Side-chain swaps in a minibinder against TsaB

The starting design is a 93-residue helical minibinder that lays its second and third helices across a mostly helical face of its target. That target is TsaB from Chloroflexota, the type 1 dimerization subunit of the tRNA (adenosine(37)-N6)-threonylcarbamoyltransferase complex. Every structure and binding outcome here is computed, not measured.

Target sequence: MLVAIDTATSHASLALHDGFRVRVEHTWETSRRHTVELMPRLVAALEQLGLGAEHLSGVAVTRGPGSFTGLRVGVALAKGLALARGLPLVGVPTLDVVAAAQGRDRRPLCAVLQAGRRRICVAIYRWRNGEWRMRQEPQLTTWASLVEKTTSPTLFCGEVDQEGAEALAALGELAVLLPAAARLRRAGFLAELAWQRLNRGETDDPATLAPIYLQYPAQ

Starting design: MAQEVVRVVERYRRQQSGVLGILINVILTLAQRIKKESDESEDPPEVAEEKARQDFRELIFPFKVLVKFFGDGNLAIKKVLDSLLDEMEDVVN

Backbone model:
């Protein structure tokens, strides 16, 4: 059983995936308490399946970008689970998870995270070889700047707030905001990405796996 | 109080190596950040201290649940983590 955990933002998720299907997935939003909510939900999910810690075979975690505290706690819990049972560990970029949920399209996909103080973190993906591949690394920006730079039809997903929705609506047909349900980071897709790496024998070293942080340039 | 919590974690970190040392170092980094935010707070001292206590409780709790995942083959590691988390909690409360 692969356990996947995502506490990178206030939108959190966990999943248990047996290599064939997702057996349990919890995806939720919380006002800053997701890190304390995660582990009890993992225990409850294992109990619901009649399983214990001994049935875990791997750990997947979102590694960033995201909140400072959320990422560190999530990565530390993943390392701790891996240590406790001698499990392989896979770290996945946060925005890859929401991108992986989206269907094939010829238009670029812009995945968004909230970064506080009216800032956003964005990455650009294009469909290549049966998957969304990141073509622009995560960067801090604003809705105003992102809209100004959007000059061809583009899909938008991730953490789009009211300001973002209004800004994208003003672009008309140049901006397609994906449905709210499709914009969630779901740990089922984190698990899918991690299984792909595990099946290729690709794991991260618990000693060196680190969160990805984006720093806003000093003014 | 926040400095005392950090000192507890620093002591445990110096005593441990390997993957356990790496885990404790993450806890230390987060504890140091909580202390820094408390020290730099513009809130009244008693408000800043209570916020730091809550932040430490929220740091400690998920790791206390994690400890339950350790089996008999990891009893020594489990005991170290239990002891660390209990000492942190004692300072906070």
């Amino acid at each position: 059983m692969l356990v996947a955990i995502d506490t990178a933002t206030s939108h959190a998720s966990l999943a248990l995936h047996d290599g064939f299907r997702v057996r349990v997935e919890h995806t939720w939003e919380t006002s800053r308490r997701h890190t304390v909510e995660l582990m009890p939900r993992l225990v409850a999910a294992l109990e619901q399946l009649g399983l214990g810690a001994e049935h875990l075979s791997g750990v997947a975690v979102t590694r960033g970008p995201g909140s400072f505290t959320g990422l560190r706690v999530g990565v530390a819990l993943a390392k701790g689970l891996a240590l406790a049972r001698g499990l392989p560990l896979v770290g996945v970029p946060t925005l890859d998870v929401v991108a992986a949920a989206q269907g094939r399209d010829r238009r670029p996909l812009c995945a968004v995270l909230q970064a506080g103080r009216r800032r956003i973190c964005v990455a650009i993906y294009r469909w290549r070889n049966g998957e969304w591949r990141m073509r622009q690394e995560p960067q801090l920006t604003t809705w105003a700047s992102l809209v100004e730079k959007t000059t061809s039809p583009t899909l938008f997903c991730g953490e789009v707030d009211q300001e973002g929705a209004e800004a994208l609506a003003a672009l008309g047909e140049l901006a397609v905001l994906l449905p709210a349900a499709a914009r969630l980071r779901r740990a089922g897709f984190l698990a899918e990405l991690a299984w792909q790496r595990l099946n290729r024998g690709e794991t991260d070293d618990p000693a060196t796996l680190a969160p990805i942080y984006l720093q806003y340039p000093a003014q | 109080m926040a400095q005392e919590v950090v000192r507890v974690v620093e002591r445990y970190r110096r005593q441990q190596s390997g993957v356990l040392g790496i885990l404790i170092n993450v806890i230390l980094t987060l504890a140091q950040r909580i202390k820094k935010e408390s020290d730099e707070s513009e809130d009244p001292p008693e408000v800043a201290e209570e916020k730091a206590r809550q932040d430490f409780r929220e740091l400690i709790f998920p790791f206390k649940v994690l400890v339950k995942f350790f089996g008999d083959g990891n009893l020594a590691i489990k005991k170290v983590l239990d002891s660390l988390l209990d000492e942190m909690e004692d300072v906070v409360n």

Along the binder's helix 2, V19, I22, L23, V26, T29, L30 and R33 cover a strip of the target that includes L83, A207, A76, R72 and F68. From helix 3, binder F61, P62, F63, V65 and L66 meet a greasy surface around target V36, M39 and L77. Binder F69 sits in a hydrophobic pocket, with F70 nearby, and binder E58 forms a salt bridge with the target's own R33. Each mutant is compared with the reference, meaning the best design so far, which at first is this one.

Q: If L66A were made, would binding to the target suffer?

A: Yes, predicted binding suffers badly. Binder L66 nestles among target M39, L77, G80 and L81, in the middle of the greasy surface. With alanine there, the binder has no reliable modelled placement. A lone methyl group probably leaves a hollow where leucine filled the space.

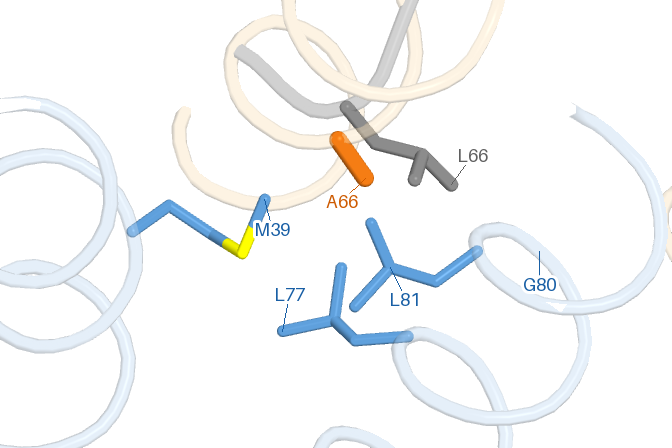
L66A laid onto the reference pose, with the old side chain gray, the new one orange and target M39, L77, G80 and L81 blue. The close-ups each come from a single predicted structure, whose polar contacts are dashed; the text follows the consensus of the predictions, so the two can differ.

Q: After F70Y, how well does this binder bind?

A: Less well than before, by prediction. Binder F70 rests against target L83 and A84. Tyrosine keeps both contacts and adds a hydrogen bond to the backbone of target G80, while binder R33 gains one to target T69 and binder P62 reaches target M39. These apparent gains do not explain the drop, though stripping water from the new hydroxyl may carry a cost.

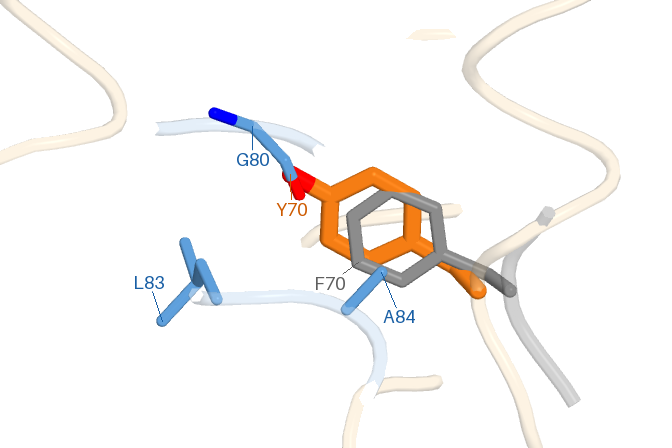
F70Y beside target G80, L83 and A84.

Q: Can I order F63V without worrying about losing binding?

A: No, binding is expected to fall sharply. The ring of binder F63 lies over target A76 and L77, and the valine mutant cannot be positioned with confidence. Valine is hydrophobic too, but it is short and branches close to the backbone, so it probably cannot span the same gap.

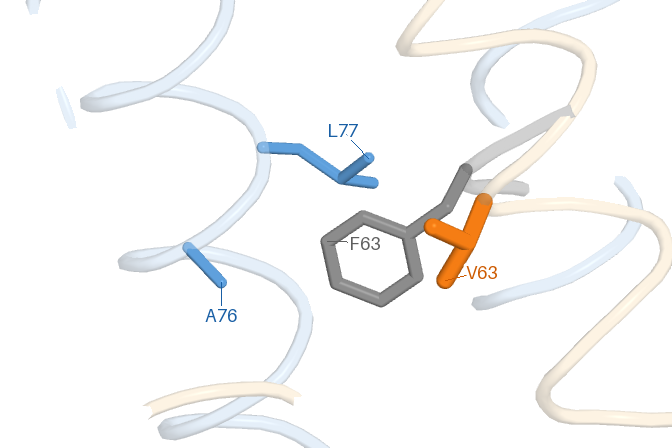
F63V laid onto the reference pose, next to target A76 and L77.

Q: Would the P62K mutant outcompete the reference for the target?

A: No, it is predicted to lose by a wide margin. Proline is often awkward in a helix, but binder P62 offers a compact, nonpolar ring to target L77. Lysine leaves the docking uncertain, plausibly because a long, charged chain fits poorly against that leucine.

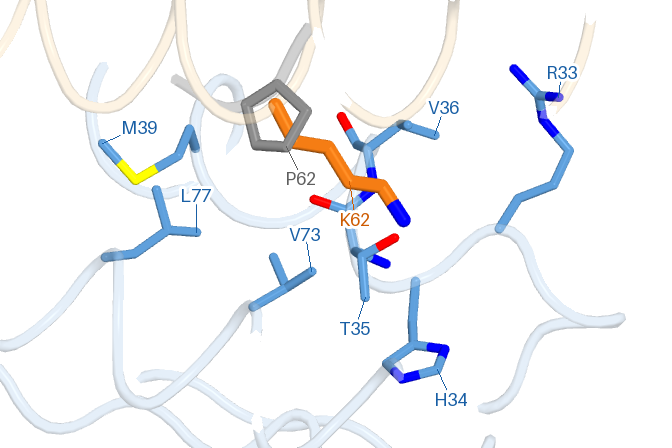
P62K laid onto the reference pose, among target residues including V36, M39, V73 and L77.

Q: If L20F and F70W were made together, would binding suffer?

A: Yes, computed binding weakens. Binder L20 only grazes target L83, while binder F70 leans on that same leucine and on target A84. The double mutant has no dependable pose. Enlarging both side chains may crowd this spot, but neither swap can be blamed alone.

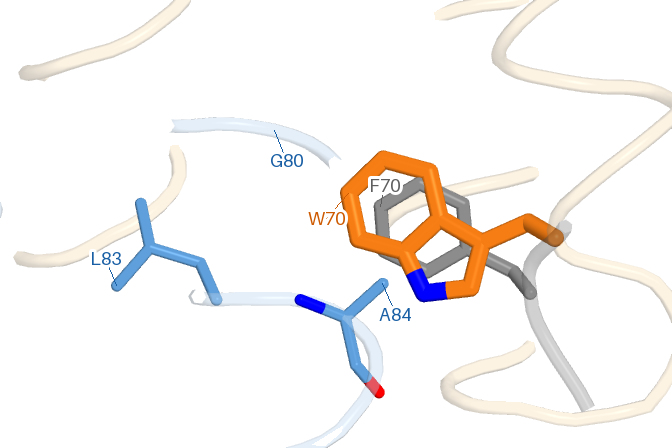
The F70W swap, with target G80, L83 and A84.

Q: How well does the binder bind after P62R?

A: Far less well, according to the prediction. The small ring against target L77 gives way to a long, positive side chain, and no convincing complex emerges. Arginine echoes lysine, which suggests that binder position 62 tolerates bulk or positive charge poorly. These mutants cannot tell us which matters more.

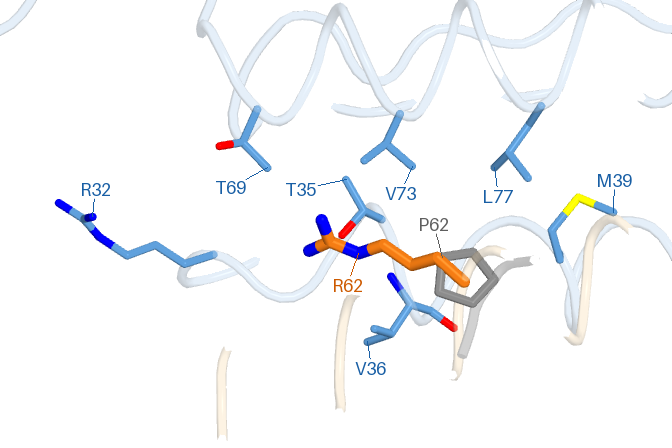
P62R laid onto the reference pose, among target residues including V36, M39, T69, V73 and L77.

Q: Is F63M safe to order if I want to keep binding?

A: No, binding is expected to drop. Where binder F63 covers target A76 and L77, methionine just brushes L77, and the whole binder shifts. Binder I22 picks up target L83, and binder F70 reaches target A53 and L56. In exchange, binder L23 leaves target A76, binder T29 leaves target R72, and the salt bridge to target R33 breaks. Taken with valine, this suggests that the broad, rigid ring helps seat the binder.

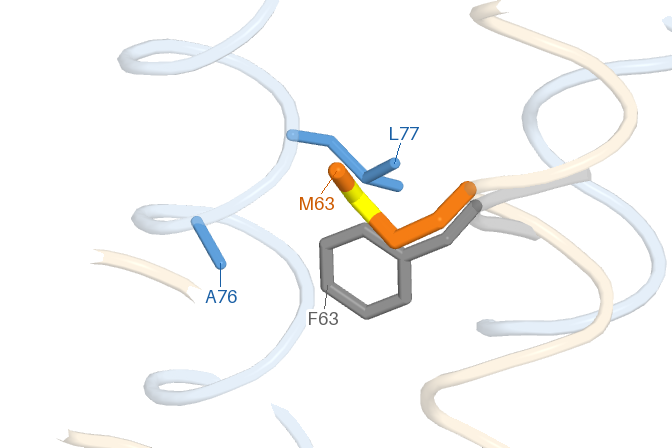
F63M next to target A76 and L77.

Q: Would F69W beat the reference in a contest for the target?

A: No, the prediction has it losing. Binder F69 fills the pocket lined by target M39, L42, V43, L46, A53, L56 and L81. With tryptophan, the binder's placement becomes doubtful. The fused rings may be too large or ill-shaped for a space that accommodates phenylalanine.

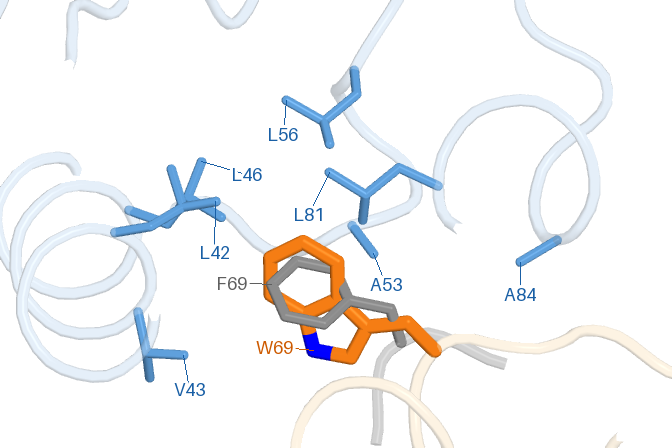
F69W with target L42, V43, L46, A53, L56, L81 and A84.

Q: Would binding suffer if F69M were made?

A: Yes, modelled binding suffers. A flexible chain replaces the ring in that same pocket, and again there is no trustworthy pose to inspect. With both a larger and a slimmer hydrophobic residue falling short, the pocket seems to care about shape as well as greasiness.

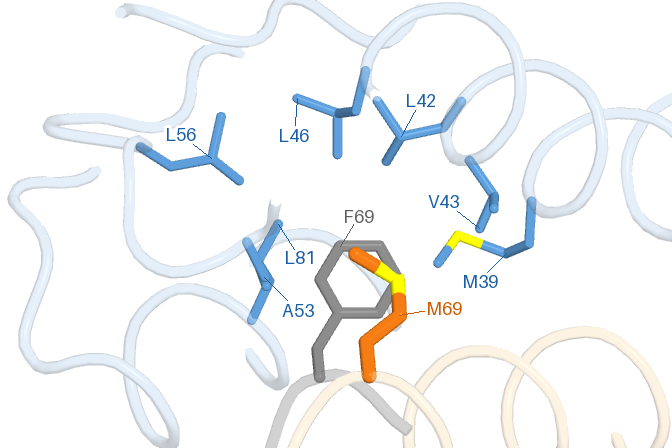
F69M with target M39, L42, V43, L46, A53, L56 and L81.

Q: After V26W and E58D together, how well does this binder bind?

A: It is predicted to bind better, and both swaps carry forward into a new reference. Binder V26 touches target A76, whereas tryptophan stretches to target R72, K79, A210 and P211. Its broad face suits both proline and the long stems of basic residues. Binder D58, though shorter than glutamate, keeps the salt bridge to target R33 and the contact with target V36.

Helix 3 also changes its grip: binder F70 takes over target M39, L42 and L46 from F69, becoming the pocket's main occupant. The wider reach of tryptophan is a tempting explanation for the gain, but neither swap is tested alone.

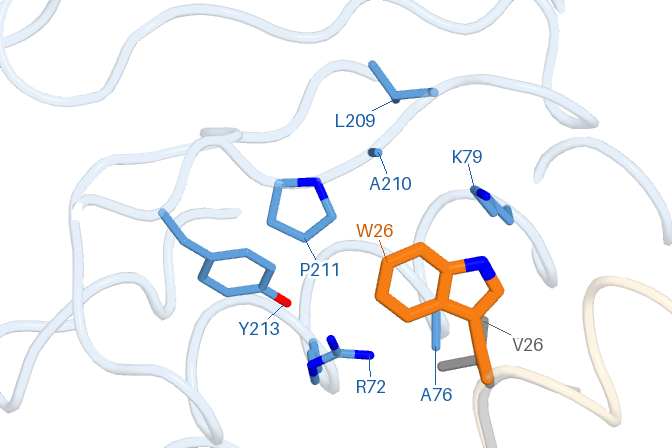
The V26W swap, among target residues including R72, A76, K79, A210 and P211.

Q: Can I order V19I with L30A and count on keeping binding?

A: No, a large loss is predicted. Binder V19 meets target L83, and binder L30 lies against target R72 and V73. The double mutant finds no well-defined placement. Trimming leucine to alanine removes much more than the isoleucine adds, so lost packing is a plausible cause, though the effects cannot be separated.

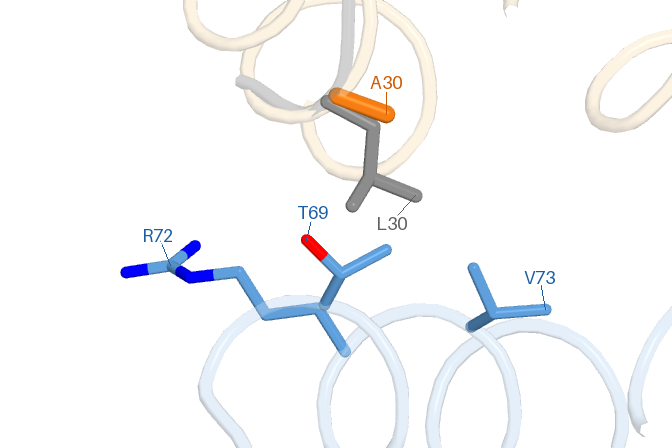
The L30A swap laid onto the reference pose, with target T69, R72 and V73.

Q: Would the T29I mutant outcompete the reference?

A: Yes, it is predicted to, and it becomes the reference. Binder T29 sits against target R72, while isoleucine makes only light contact with target F68 and R72. The contacts alone do not account for the gain. Isoleucine is more at home in a helix than threonine, and may be a better neighbor for the target's aromatic ring.

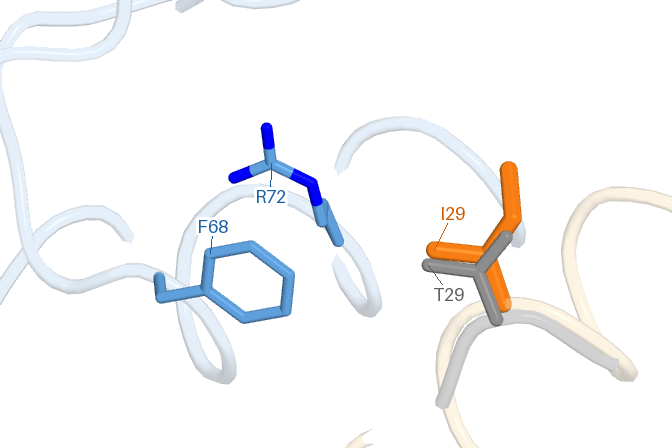
T29I beside target F68 and R72.

Q: If F70L and G73N were both made, would binding suffer?

A: Yes, computed binding falls steeply. Binder F70 now fills the pocket of target M39, L42, V43, L46, A53, L56 and L81, while binder G73 skims target A84 and R85. The mutant's pose is unresolved. Leucine may underfill the pocket, asparagine may intrude where glycine left room, or both.

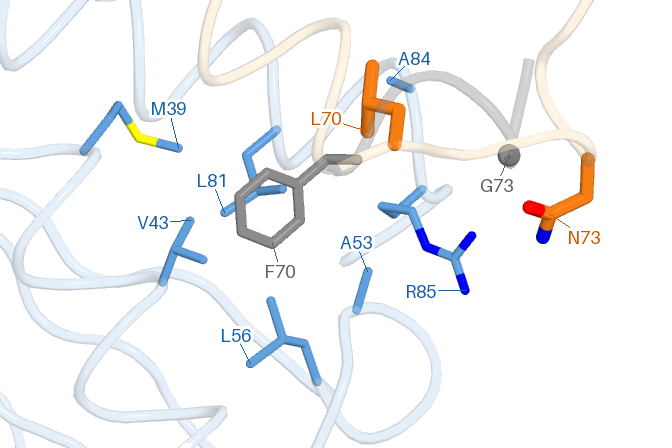
F70L and G73N with target M39, V43, A53, L56, L81, A84 and R85.

Q: With F69Y in place, how well does the binder bind?

A: Better than before in the prediction, so the swap joins the reference. Having ceded the pocket, binder F69 rests on target V43, and tyrosine does the same. Elsewhere, binder W26 loses touch with target A76 and K79, so the contacts offer no clear reason for the gain. Perhaps a hydroxyl suits the pocket's rim, where water can reach it. The tryptophan and methionine swaps faced a different setting, with position 69 still inside.

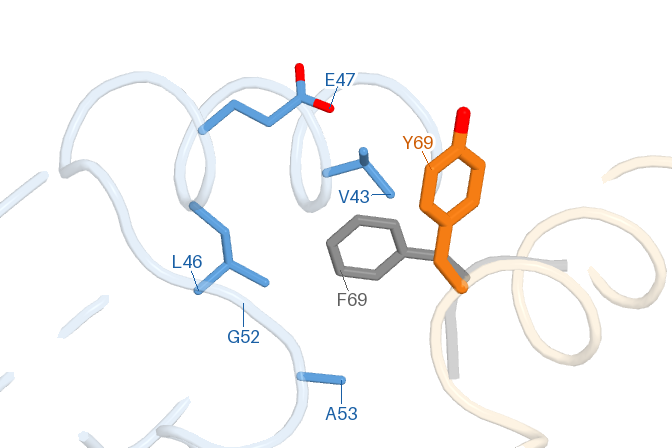
F69Y with target V43, L46, E47, G52 and A53.

Q: Can I order W26D without worrying about losing binding?

A: Yes, binding is expected to improve, and this swap is kept too. Binder W26 lies against target R72, A210 and P211. Aspartate gives up the latter pair, but touches target R72 and A76 and forms salt bridges with R72 and K79. Binder L20 also settles against target L83. Tryptophan may have offered more surface than valine, yet a negative charge between these basic residues appears to be worth more still.

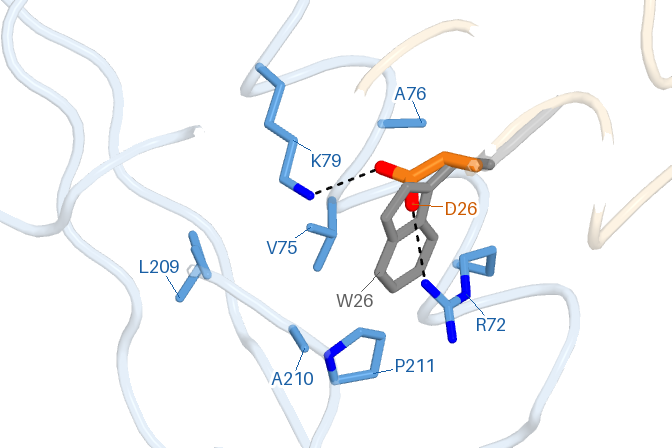
W26D among target residues including R72, A76, K79, A210 and P211.

The best design overall carries V26D, T29I, E58D and F69Y. It ranks far above the start in predicted binding, and its interface is modelled with confidence.

Final design: MAQEVVRVVERYRRQQSGVLGILINDILILAQRIKKESDESEDPPEVAEEKARQDFRDLIFPFKVLVKYFGDGNLAIKKVLDSLLDEMEDVVN

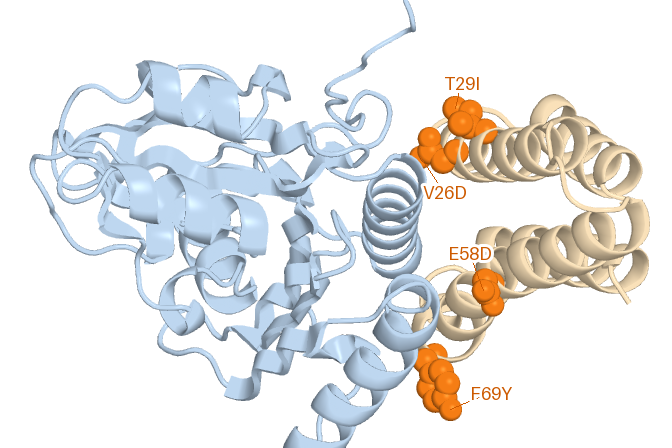
The final complex, with the target pale blue, the binder pale orange and the side chains that differ from the start as orange spheres.

Against this target, the predictions favor a closely fitted hydrophobic core on binder helix 3: compact proline at 62 and phenylalanine at 63 over target L77, leucine at 66, and a phenylalanine in the pocket around target L42, L46 and L56. When binder F70 fills that pocket, tyrosine is preferred next door at 69. On helix 2, they favor isoleucine at 29 and, less certainly, keeping leucine at 30.

Around that core, they favor acidic side chains facing the target's basic ones: aspartate at binder position 26 for target R72 and K79, with either aspartate or glutamate at 58 able to pair with target R33. The swaps to avoid are those that shrink binder positions 63 or 66, put a long positive chain at 62, or trade the pocket's phenylalanine for something bulkier or more flexible.